User: Which surface of the target, an SRPBCC family protein from Adhaeribacter, does this minibinder cover?

Target: MKNHDVFDLTATIEIAKNPEIVFKYLADYTNDCKWRQEINRVEINIGTVAPGSLIIEDSFLSRRVPHYISKLQCQEFWENHRIVSETIQENLFWAKNTRVVEPLPNKAIKVTYQLQFDQSIVKHGLGFQLPKILVKFYTLVTMKKYLRVLRKNLEI

Starting binder: MTLKEYEEKLANAKDAEEGVLVAIDAYAEYGDDPKAKKLYKKIEKFIMENFDDFDPEDYEELL

Model: It covers a largely hydrophobic loop and helix, from target F128, L130 and P131 through I133, L134, F137, Y138, L140 and V141, bordered by lysines. Binder helices 2, 3 and 4 and the loop bearing F51 and F54 meet this patch. All structures here are computer models, and the effects on binding are predicted from them, not measured.

User: What does M48F+D58E do?

Model: The modelled interaction gets much weaker. Binder position 48 has no stable target contact either way. E58 keeps the salt bridge to target K136 but loses aspartate's packing against it, and binder F46 and F51 lose contacts too.

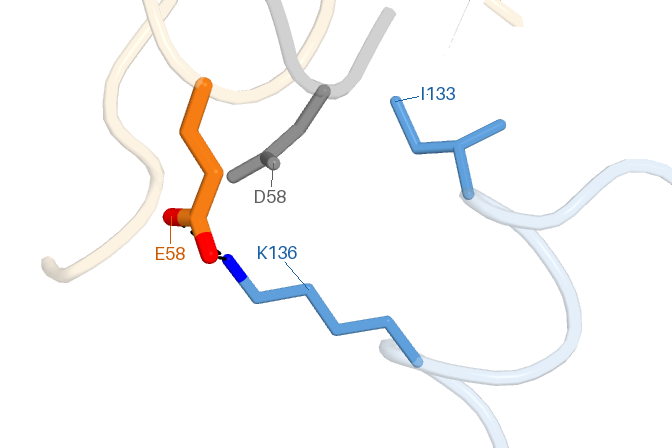
D58E beside target I133 and K136, with the old side chain gray, the new one orange and target residues blue. Here and below, any dashes link polar atoms that lie close in one sampled model; a bond that most other predictions lack is treated as absent in the text.

User: And L21F+Y40L?

Model: This mutant weakens the modelled interaction. On binder helix 2, F21 rests against target Y138, which leucine only grazes, while position 40 stays off the interface. Binder F51 loses target K144, but the contacts offer no clear explanation.

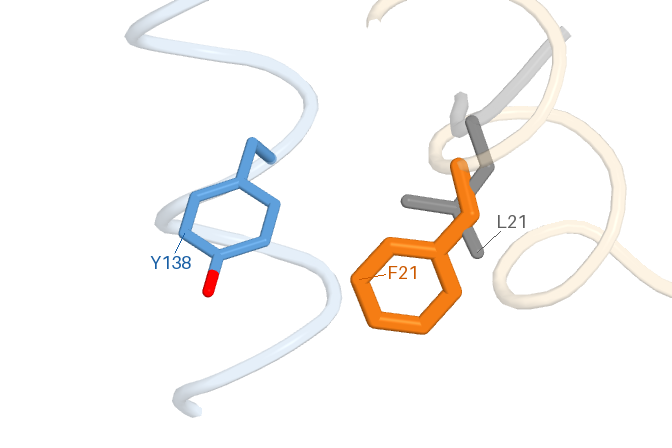
L21F beside target Y138.

User: What about Y27S+D58E?

Model: The modelled interaction is far weaker. Binder Y27 normally covers target P131 and L134, which small, polar serine is ill suited to do. The mutant cannot be placed reliably, so its contacts are unknown.

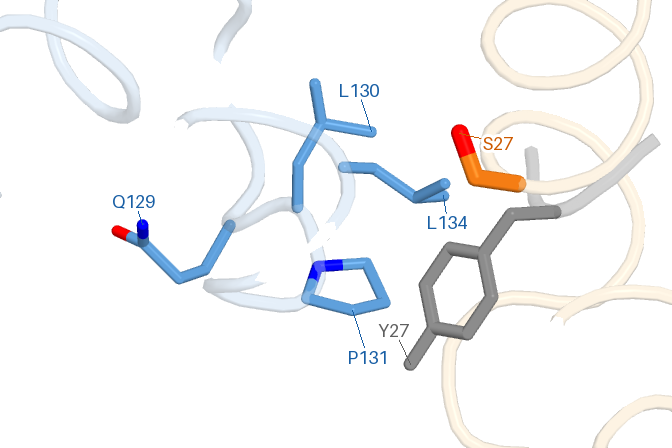
Y27S with target L130, P131 and L134.

User: How does E44V fare?

Model: The modelled interaction gets much stronger, making this the best design so far, and V44 carries forward. Neither side chain at this helix 3 position steadily touches the target. Elsewhere, binder Y27 gains target L130, and binder E17 switches its salt bridge from target K145 to R148. The benefit is presumably indirect.

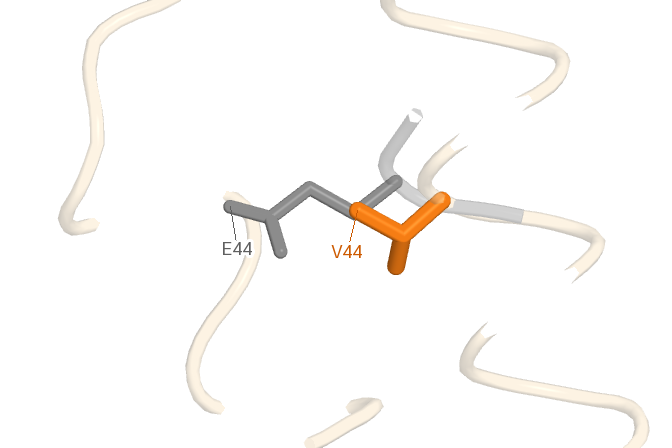
E44V, with no target residue near enough to draw.

User: What if A28P+F51I is added?

Model: That greatly weakens the modelled interaction. Binder P28 still meets target F128, but I51 loses phenylalanine's contact with target F137, and the binder shifts. Proline may distort helix 2, though either change could be responsible.

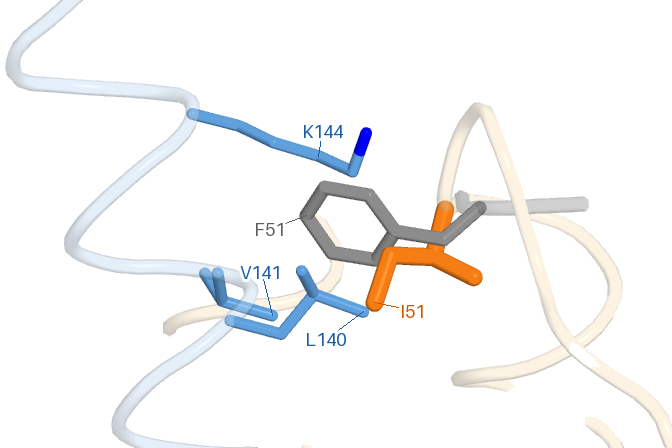
F51I near target L140, V141 and K144, with the old binder overlaid on the new pose.

User: And Y27F+I47V?

Model: The modelled interaction becomes much weaker. Without its hydroxyl, binder ring 27 trades target L134 for F128. The smaller binder V47 retains target I133 and F137. Both changes may loosen the fit around the target helix.

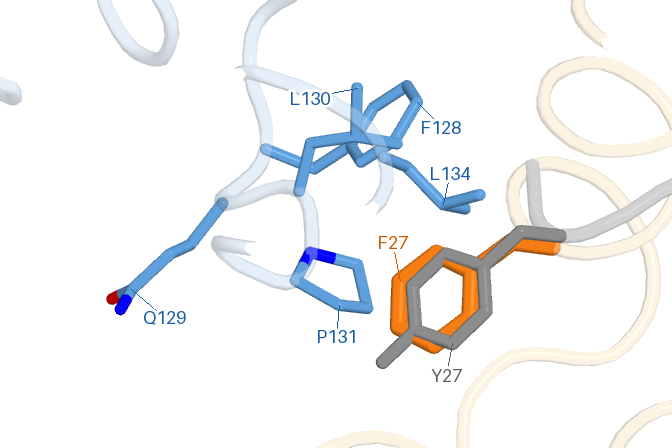
Y27F among target F128, L130, P131 and L134.

User: What happens with E17D+E61K?

Model: It gives a far weaker modelled interaction. Binder D17 pairs with target K145 but loses V141. On binder helix 4, K61 loses glutamate's hydrogen bond to the target K132 backbone, and the binder repositions. A positive charge probably suits this lysine-rich edge poorly.

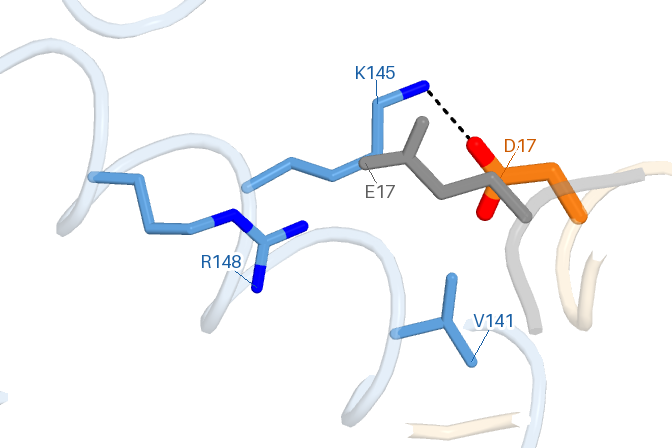
E17D near target V141, K145 and R148.

User: What does V20L do?

Model: The modelled interaction is about the same, so V20 stays. Both side chains reach from binder helix 2 to target F137 and Y138, suggesting room for a slightly larger hydrophobic group.

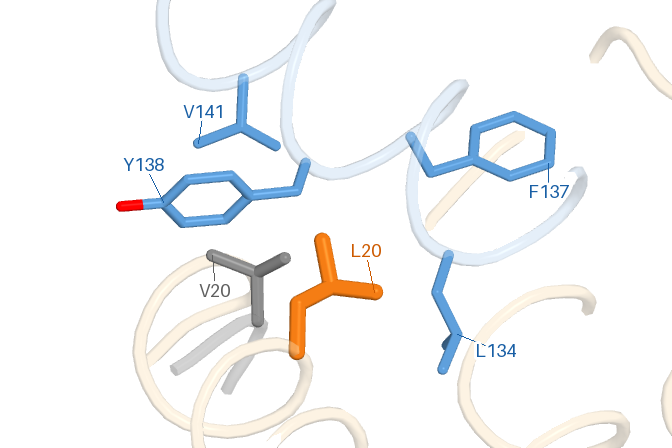
V20L among target L134, F137, Y138 and V141.

User: How about I43K+F54T?

Model: The modelled interaction weakens sharply. Binder F54 lies against target I133, K136, F137 and L140, whereas threonine only brushes K136 and F137. Binder K43 loses isoleucine's faint contact with target L134. Both removing the ring and adding a charge could hurt.

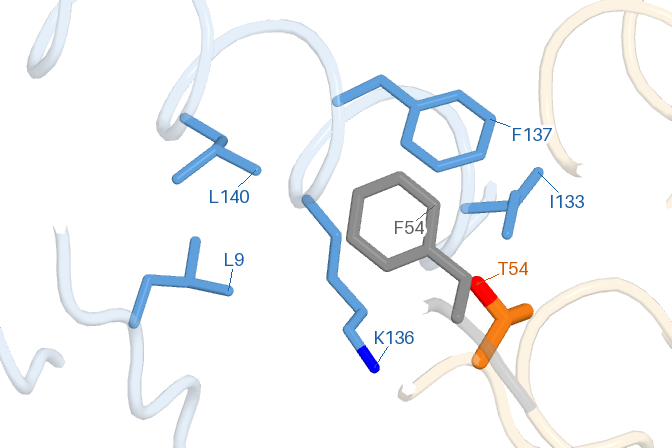
F54T with target I133, K136, F137 and L140.

User: And F54H+E61D?

Model: Here the modelled interaction is much weaker. Binder D61 preserves the contact with target P131 and the bond to the K132 backbone, but the more polar H54 only skims target F137. That suggests, without isolating it, a need for phenylalanine's hydrophobic bulk.

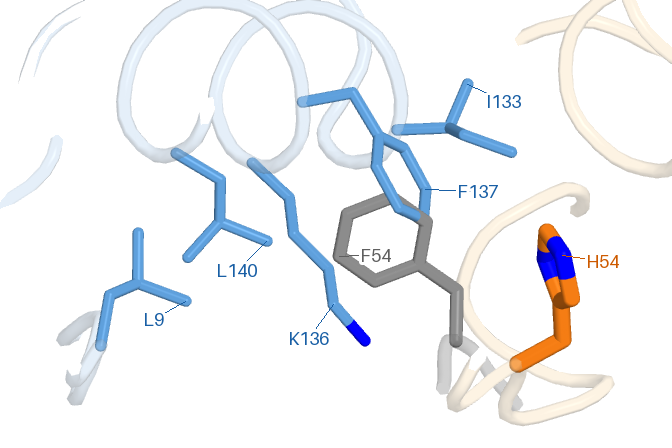
F54H with target I133, K136, F137 and L140.

User: What comes of E17D+Y59F?

Model: The modelled interaction gets weaker. Binder D17 keeps target V141 and the R148 salt bridge but no longer leans on K145. Binder F59 meets target I133 as tyrosine does. Aspartate's shorter reach or the missing hydroxyl might matter.

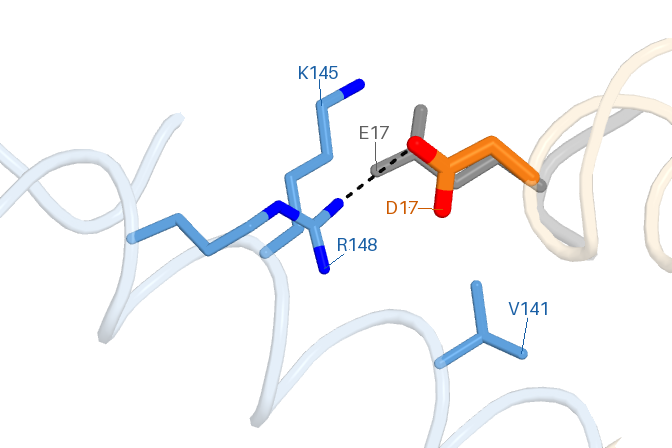
E17D beside target V141, K145 and R148.

User: What about Y27S alone?

Model: It leaves the modelled interaction far weaker. Tyrosine spans target L130, P131 and L134, while serine retains only P131, and the binder moves. The large ring probably seats helix 2 where the target's loop meets its helix.

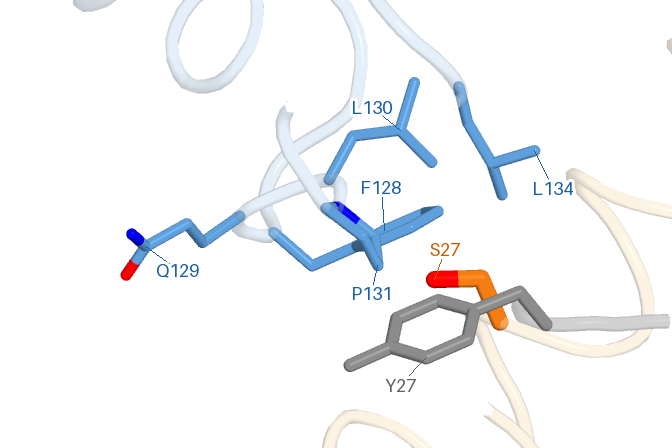
Y27S among target F128, L130, P131 and L134.

User: And I47M?

Model: The modelled interaction weakens. Methionine adds target L134 to isoleucine's I133 and F137, while binder D58 loses its packing with target K136. Reaching more residues need not mean fitting better.

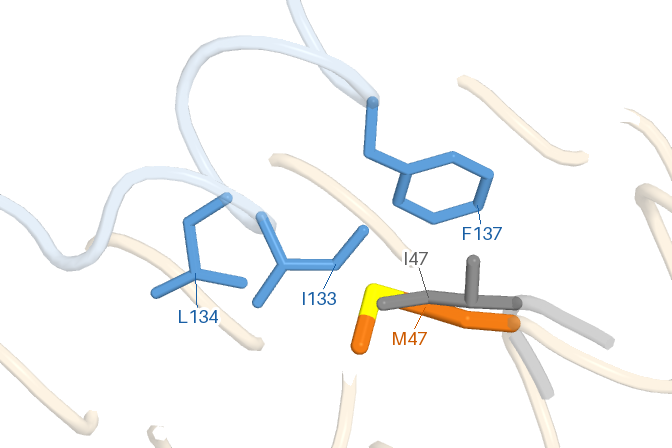
I47M beside target I133, L134 and F137.

User: What does D58E do by itself?

Model: The modelled interaction gets much weaker. Binder D58, on helix 4, touches target I133 and forms a salt bridge with K136. Glutamate hardly meets K136, and the binder shifts, its F46 and F51 leaving target F137. With charge unchanged, the extra length is the likely problem.

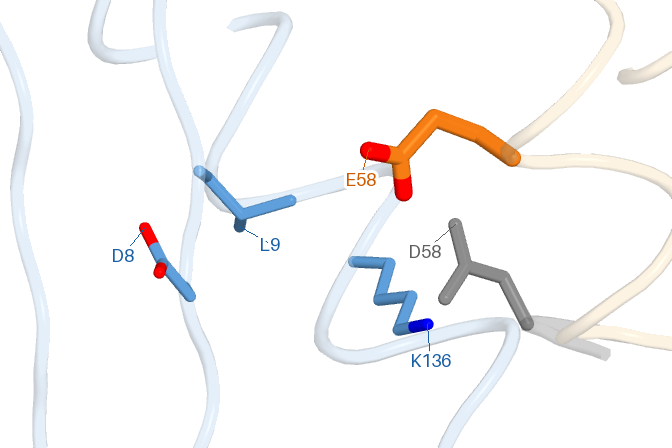
D58E near target D8, L9 and K136, with the old binder overlaid on the new pose.

User: How does V20K fare?

Model: A far weaker modelled interaction results, with no dependable placement of the binder. Valine sits against target F137 and Y138, where lysine would probably bury an unpaired charge.

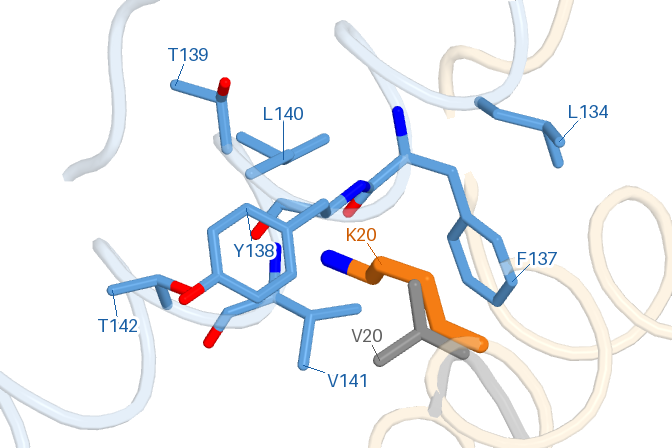
V20K overlaid on the earlier design's pose, near target F137, Y138 and V141.

User: And I47M+F51A?

Model: The modelled interaction gets stronger, so both changes join V44 in the best design so far. Binder M47 adds target L134, while A51 keeps F137 but gives up L140, V141 and K144. Binder N50 and L21 gain target F137 and Y138, respectively. Since I47M alone is unfavorable, alanine may make room for methionine or help independently.

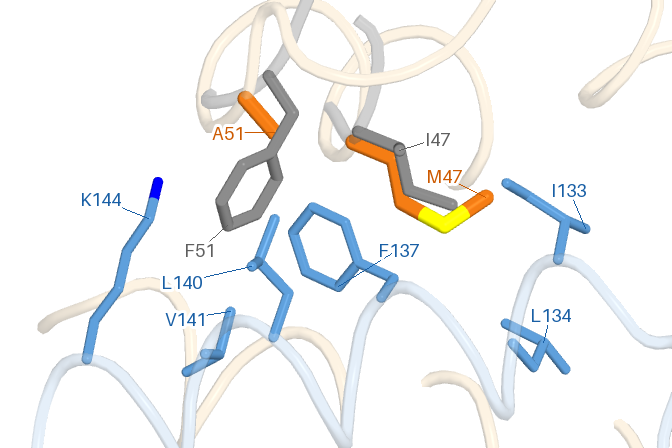
I47M+F51A with target I133, L134, F137, L140, V141 and K144.

User: What does adding A16W+I24Y do?

Model: The modelled interaction is essentially unchanged, and neither change is kept. On binder helix 2, W16 retains target F137 and V141, and Y24 retains target L130 and Y138. The binder shifts, apparently accommodating the rings without net benefit.

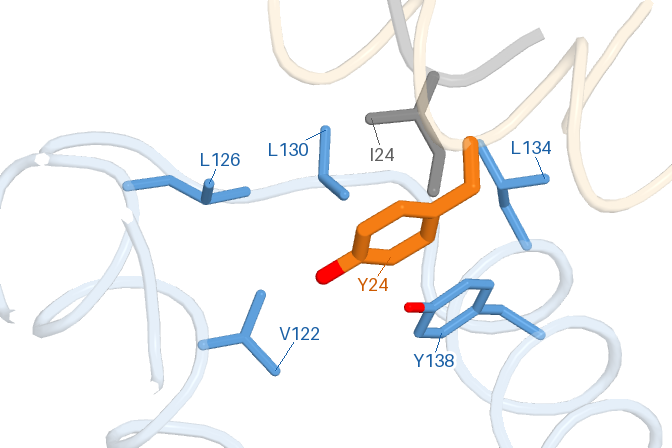
I24Y near target L130, L134 and Y138.

User: What about D58E+E61Y?

Model: This makes the modelled interaction much weaker. Binder E58 gains a salt bridge with target K136, which D58 only grazes in this design. However, binder Y61 loses glutamate's contact with target P131 and its hydrogen bonds to the K132 and I133 backbone, a loss that may outweigh the gain.

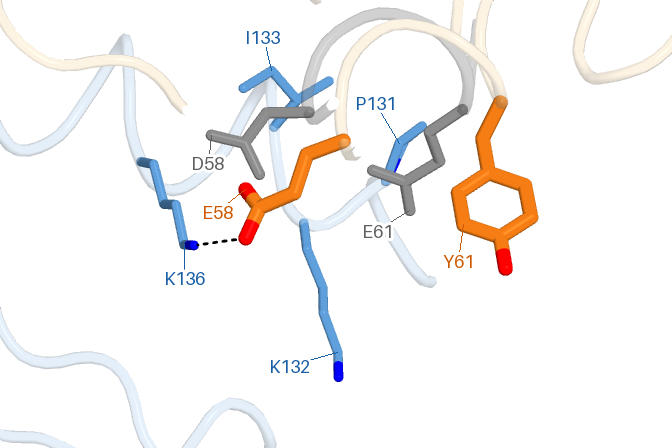
D58E+E61Y beside target P131, K132, I133 and K136.

User: And D53M+E61S?

Model: The modelled interaction weakens greatly. In the binder loop, M53 keeps target L140 but loses aspartate's salt bridge to K144. Binder S61 loses the bonds to the target backbone, probably because it is too short. Either loss could contribute.

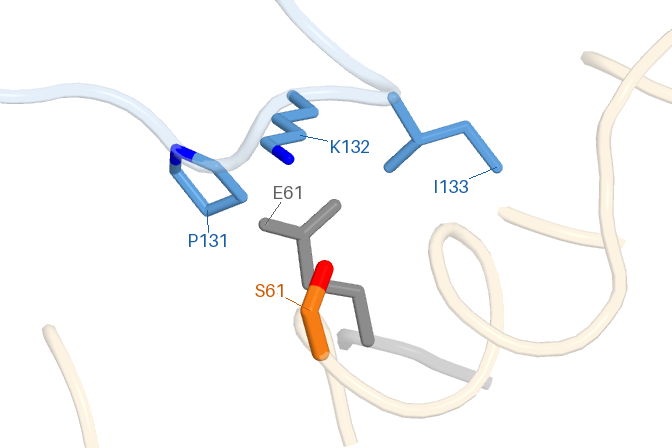
E61S beside target P131, K132 and I133.

User: Which design is best overall, and what does this target want?

Model: The best carries E44V+I47M+F51A, with a confidently predicted interface and a much stronger modelled interaction than the start.

Final binder: MTLKEYEEKLANAKDAEEGVLVAIDAYAEYGDDPKAKKLYKKIVKFMMENADDFDPEDYEELL

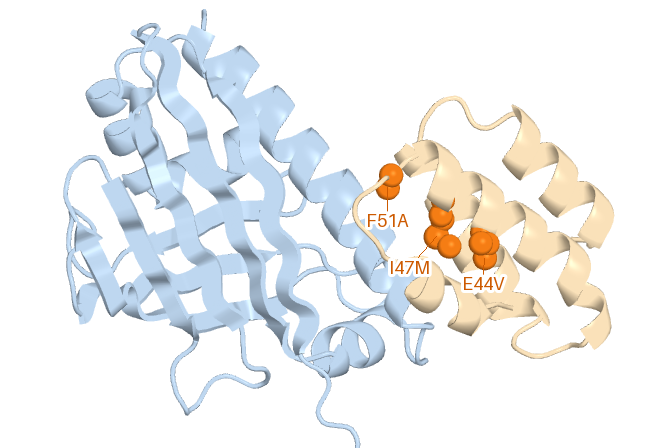
The final complex, with the target pale blue, the binder pale orange and side chains changed from the start as orange spheres.

The predictions favor hydrophobic cover for the target's loop and helix: binder valine or leucine at 20 against target F137 and Y138, tyrosine at 27 over target P131 and L134, and probably phenylalanine at 54 across target I133, F137 and L140. They also favor binder valine at 44, outside the interface, and methionine at 47 when paired with alanine at 51.

Around the rim, they favor acidic binder residues of suitable length: E17 near target K145, D53 near target K144, D58 near target K136, and E61 at the backbone of target K132 and I133. Of these, only D58 is tested alone.

The clearest things to avoid in the binder are lysine at 20, serine at 27 and glutamate at 58. Paired changes also argue against polar residues at 54 and removing the carboxylate at 61, while larger rings at 16 and 24 together bring no predicted gain.